Student: The target is a transcriptional repressor from Bacteria candidate phyla: MKNTKFTQELRGIFAASAKPLTVADILGILRLKKLRPNKTTIYRQLEKMTRAKDLEHVHFESRGLGYEKAREHHHHLICNSCEKIEDLVIKDEQKMFDRLLGRKEFKAQEHHLEIFGLCMACSR

The starting minibinder is: NPGLDWARRVVETALDNQLSKDDALDFIFDALEAFVDAVLRRKRRGELTARQAFRIIDRGRKYFDYLVDEAEKLYNRLFKRYKRLGLFR

A model of the two together, with the target as the first chain:
């Protein structure tokens, strides 16, 4: 299926970013590239990509709705004060979830784990 | 429908002030941002759990998507009438 030039530009932005982005973040990046879409144009395309499972929503405490590349599994630590987001790496993740599910007759396909709290710097 | 009535007023106000369709739709997006921020403030105050807040945001987002689509349709229809009547250059 053909991608629009705008869709390809957005995919490139998310491929280059290690962190979730808001519409405001994306608008800023596009303006540095001398592209000037309206906020609603960005929003509508991001929602289209989310419906297509290319992106997923992330909820910031003070920055509002964010977007990131879709993953089967993703785990985040989110600081409620500074809004820093860190990936949570779970060693032997499959083994941990197999233990949690135990003998249940259930085939897990995906899960999301977001932990909200304070980073060390903000907890002092 | 109060949300459609509000969106209609946004479109009409934009046309009355000779603003573009994109400007009118951005007003609706700004309202979505304000709504999300208000819900998250309630979460920070402990009035909502994270699950409650995110569910409200997701439901509200879907409604705002609908309002944006309807506002675009309305702007297009009214813009033609405004041009015909000399109310928009």
């Amino acid at each position: 299926m053909k991608n629009t030039k705008f869709t390809q530009e957005l995919r490139g932005i998310f491929a280059a970013s290690a962190k979730p982005l808001t519409v405001a973040d994306i608008l800023g990046i596009l303006r540095l590239k001398k592209l000037r879409p309206n906020k609603t144009t960005i929003y509508r395309q991001l929602e289209k990509m989310t419906r297509a499972k290319d992106l997923e929503h992330v909820h910031f405490e003070s920055r509002g709705l964010g977007y990131e590349k879709a993953r089967e599994h993703h785990h985040h630590l989110i600081c409620n004060s500074c809004e820093k987001i860190e990936d949570l790496v779970i060693k032997d993740e499959q083994k941990m979830f197999d233990r949690l599910l135990g003998r249940k007759e259930f085939k897990a396909q995906e899960h999301h784990l977001e932990i909200f709290g304070l980073c060390m710097a903000c907890s002092r | 429908n109060p949300g459609l009535d509000w969106a209609r007023r946004v479109v009409e106000t934009a046309l009355d002030n000779q603003l573009s369709k994109d400007d009118a739709l951005d007003f609706i997006f700004d309202a979505l941002e304000a709504f999300v921020d208000a819900v998250l403030r309630r979460k920070r105050r402990g009035e909502l759990t994270a699950r409650q807040a995110f569910r409200i945001i997701d439901r509200g987002r879907k409604y705002f998507d609908y309002l944006v689509d309807e506002a675009e349709k309305l702007y297009n229809r009214l813009f033609k009438r405004y041009k015909r009547l000399g109310l928009f250059r």

Tutor: Every structure and every effect on binding here comes from computation, not measurement.

Student: What does F54D do? The binder's F54 rests against target H59 and F116.

Tutor: It ranks better and becomes the parent, the design that the next swap builds on. D54 stays against H59 and adds a hydrogen bond, suggesting that this histidine suits a small polar partner.

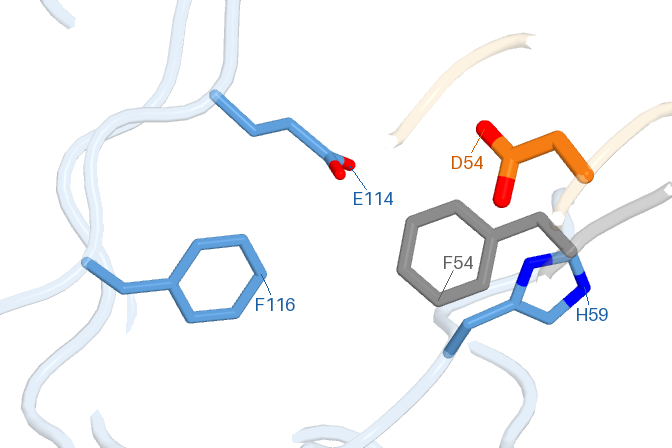
F54D beside target H59, E114 and F116, with the old side chain gray, the new one orange and target residues blue. Throughout, dashed lines are the polar contacts of just the one model drawn; only those that persist from model to model count as bonds in the text.

Student: Binder I57 also lies against target H59. What about I57H?

Tutor: That variant ranks far worse. It has no reliable predicted placement on the target, so there are no contacts to explain why.

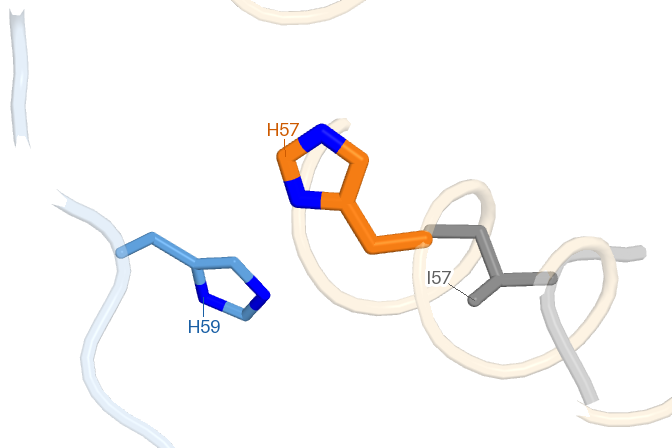
I57H with target H59.

Student: And L40S, where the binder's leucine meets G64 in a target loop?

Tutor: The swap is expected to hurt. Serine only grazes target F60 and E61, and is probably too small to fill the space beside the loop.

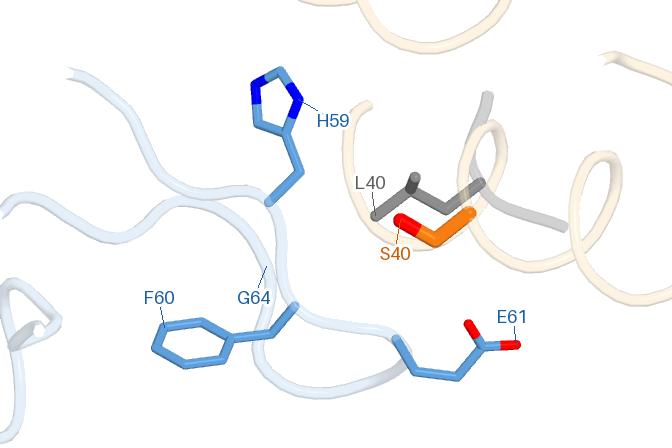
L40S with target H59, F60, E61 and G64.

Student: Binder D65 hydrogen-bonds to target Y43 and sits near target E47. How does D65F fare?

Tutor: It ranks far better and is carried forward. F65 lies against both Y43 and E47. The likely gain comes from removing repulsion between two acids while laying a broad ring on the target helix. Contacts also rearrange around target N38, K39 and T40.

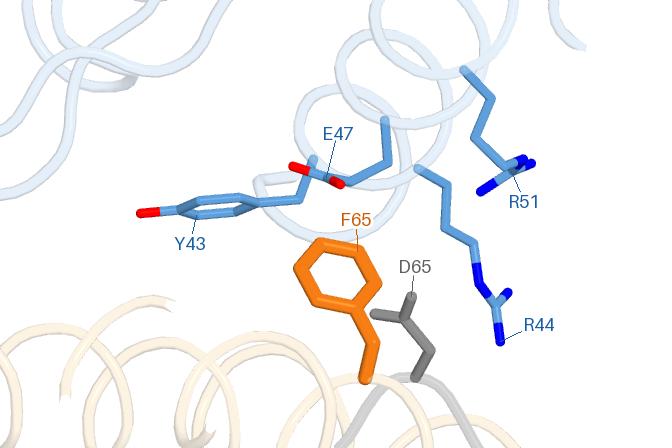
D65F with target Y43, R44, E47 and R51.

Student: What happens with D69W? The binder's aspartate forms a salt bridge with target R44.

Tutor: This ranks worse than the parent. Tryptophan finds no lasting contact, so the swap apparently gives up a charge pair for nothing in return.

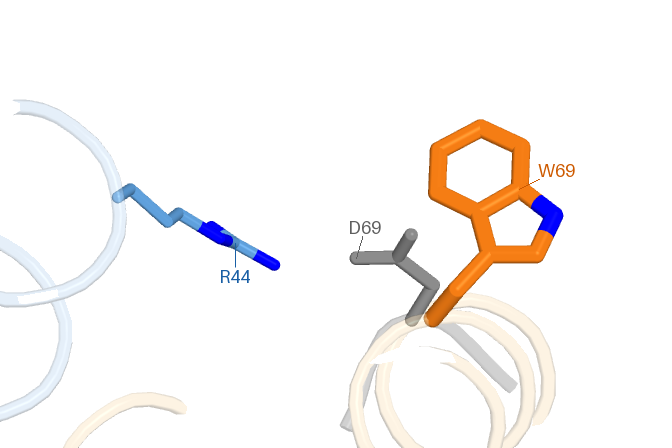
D69W with target R44.

Student: The binder's own R44 touches target E61 and hydrogen-bonds to its backbone. What about R44Y?

Tutor: The ranking is about the same, and the parent stays. Tyrosine keeps the E61 contact without the hydrogen bond, which suggests that bond contributes little.

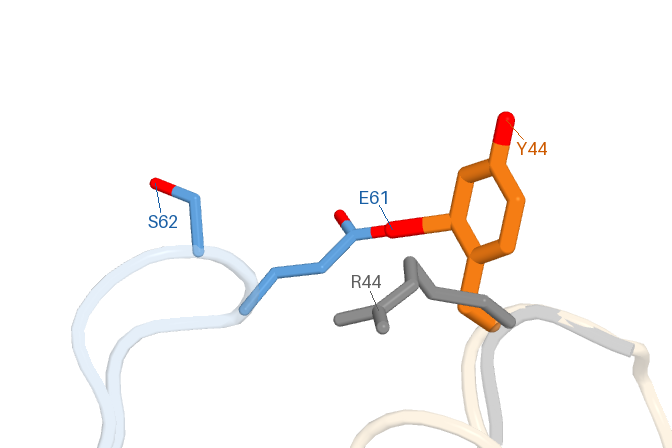
Binder R44Y with target E61 and S62.

Student: Back at the isoleucine against target H59, how does I57L do?

Tutor: It is expected to hurt a great deal. Leucine still reaches H59, but binder D54 no longer nestles against that histidine, and binder D58 loses a hydrogen bond to it. Isoleucine's shape, branched close to the backbone, may support this whole cluster.

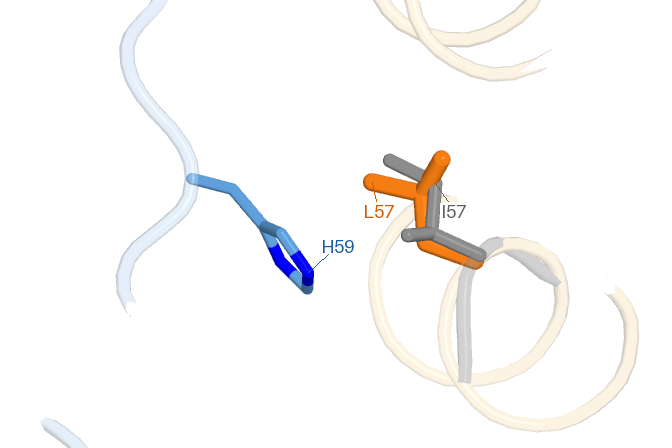
I57L with target H59, the old binder overlaid on the new pose.

Student: The parent's F65 lies against target Y43 and E47. What does F65E give?

Tutor: A variant that ranks far worse. Glutamate touches both residues, hydrogen-bonds to Y43 and forms a salt bridge with target R51. But it puts negative charge beside E47 again, and that, with the loss of the ring, seems to outweigh the new bonds.

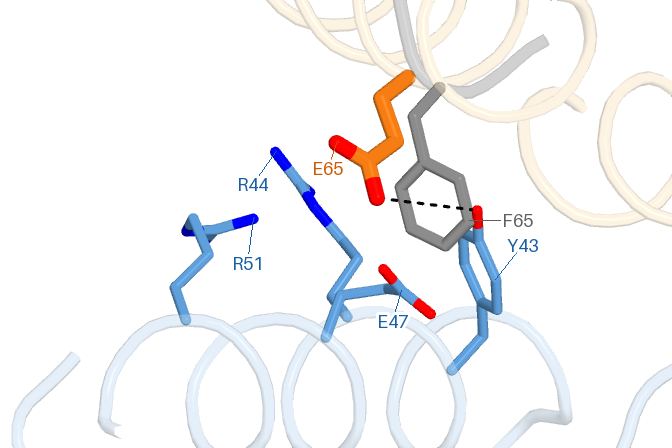
F65E with target Y43, R44, E47 and R51.

Student: Binder F29 contacts target K39, T40 and Y43. How about F29Y?

Tutor: That ranks far worse. Tyrosine keeps T40 and Y43 but loses K39, and the bond from binder D58 to target H59 disappears. Perhaps the added hydroxyl fits poorly here and shifts the binder.

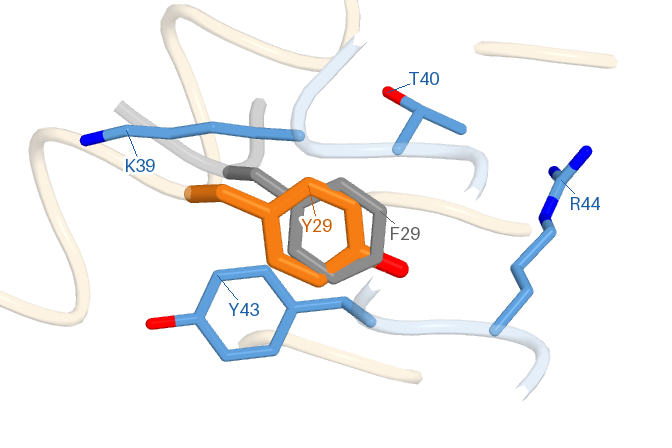
F29Y with target K39, T40, Y43 and R44.

Student: And F65L, at the binder's ring beside target Y43 and E47?

Tutor: Leucine is expected to hurt badly. It touches E47 but no longer Y43. Being uncharged thus seems insufficient here, and the ring's reach to Y43 probably matters too.

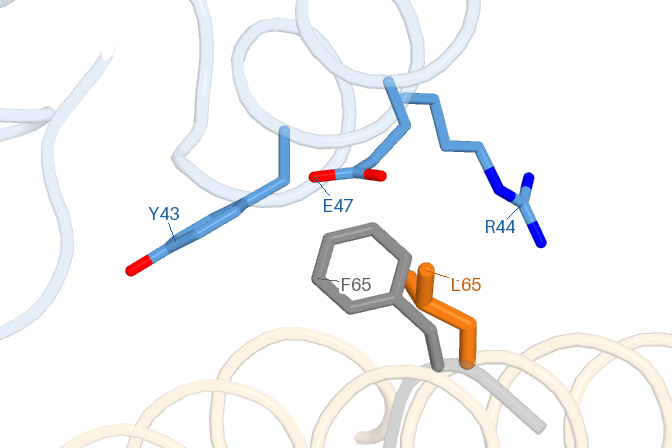
F65L with target Y43, R44 and E47.

Student: Binder V68 just brushes target R44. What does V68E do?

Tutor: It ranks worse. E68 forms a salt bridge with that arginine, while binder D69 loses its own. The acids appear to compete for one partner, so the bridge merely moves.

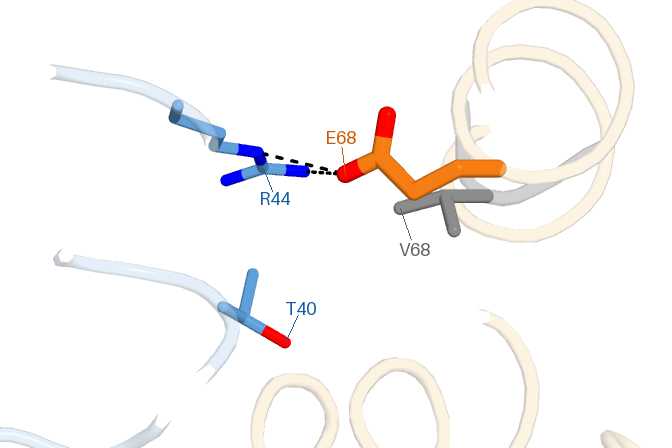
V68E with target T40 and R44.

Student: What about D37E, where the binder's aspartate lightly touches target G64?

Tutor: The ranking hardly moves, so the swap isn't kept. Glutamate makes no persistent contact, as would fit a position at the edge of the interface.

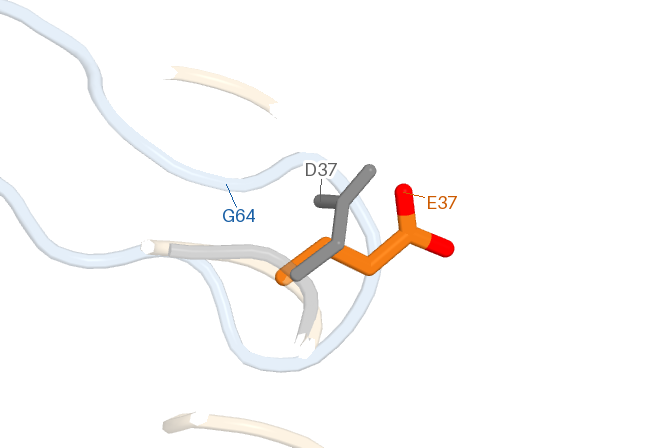
D37E with target G64.

Student: Binder L40 also meets target G64. How does L40W compare?

Tutor: It ranks about level with the parent, and leucine stays. Tryptophan spreads over target H59, F60 and E61 and hydrogen-bonds to the F60 backbone. However, binder R44 and D58 lose their hydrogen bonds to the target, so gains and losses may cancel.

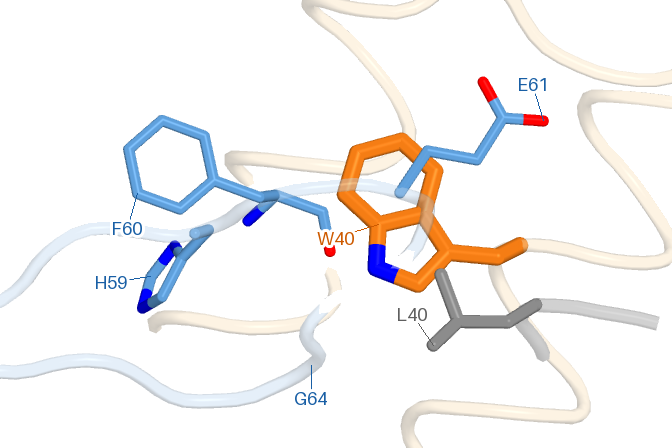
L40W with target H59, F60, E61 and G64.

Student: Binder D30 has a salt bridge with target K39. What follows from D30R?

Tutor: The variant ranks far worse. Arginine has no stable partner, and nearby binder D26 loses hydrogen bonds to target T40. Reversing the charge beside a lysine probably unsettles this whole polar patch.

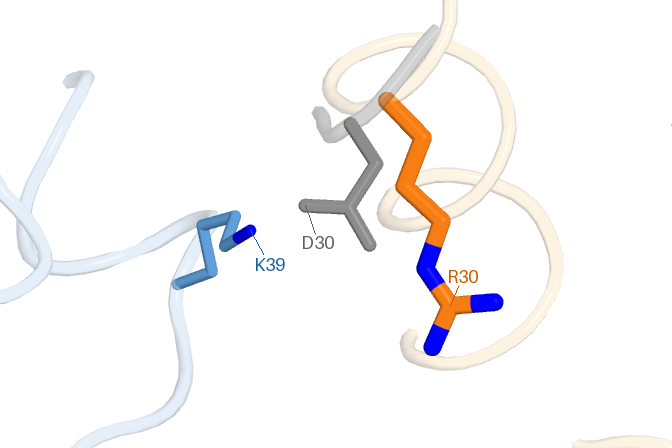
D30R with target K39.

Student: And F29M, at the binder's ring against target K39, T40 and Y43?

Tutor: This swap is expected to help, and it joins the parent. Methionine keeps those contacts. Binder L25 regains a backbone hydrogen bond to target T40, and binder D26 replaces D22 in bonding to target N38. A flexible side chain may let the helix settle more comfortably than either ring does.

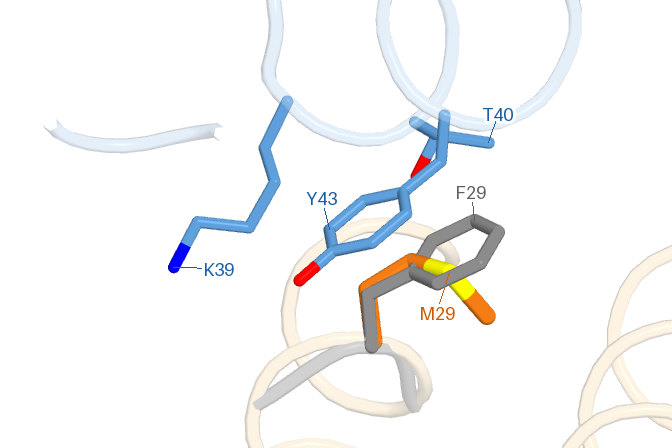
F29M with target K39, T40 and Y43.

Student: Besides that backbone bond, binder L25 leans on target T40. What does L25Q do?

Tutor: It ranks worse. Glutamine preserves both interactions, while binder R61 loses touch with target L65 some distance away. The contacts don't clearly explain the drop.

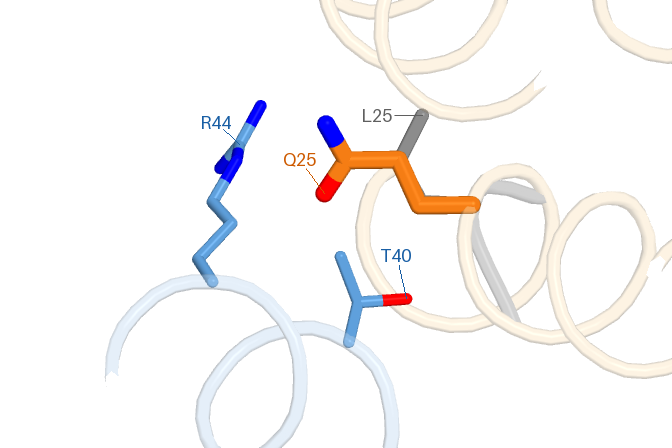
L25Q with target T40 and R44, the old binder overlaid on the new pose.

Student: Which design ranks best overall?

Tutor: F54D+D65F+F29M, which ranks far better than the start and has a confidently predicted interface: NPGLDWARRVVETALDNQLSKDDALDFIMDALEAFVDAVLRRKRRGELTARQADRIIDRGRKYFFYLVDEAEKLYNRLFKRYKRLGLFR

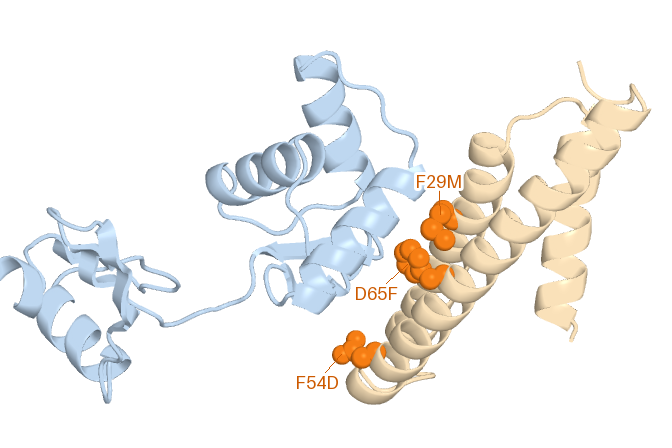
The whole final complex, with the target pale blue, the binder pale orange and the side chains from F54D+D65F+F29M as orange spheres.

Student: So what does this target want from a binder?

Tutor: The predictions favor nonpolar side chains against the target helix running through K39, Y43 and E47. At binder position 65 that means phenylalanine, well ahead of leucine or either acid. At 29 it means methionine, ahead of phenylalanine and far ahead of tyrosine.

Around that core, they favor binder acids facing the target's positive charges: D30 for K39, and D69, alongside E72, for R44. Binder D26 hydrogen-bonds to target N38 and T40, and leucine is preferred to glutamine at neighboring position 25. Target H59 is best served by aspartate at binder position 54 and isoleucine at 57. Binder position 40 seems to need bulk, with leucine and tryptophan about equal.

The changes to avoid are an acid beside target E47, a positive charge facing target K39, and an acid at binder position 68 competing with D69. Even conservative swaps deserve caution at closely fitted positions, since I57L and F29Y are both expected to hurt greatly.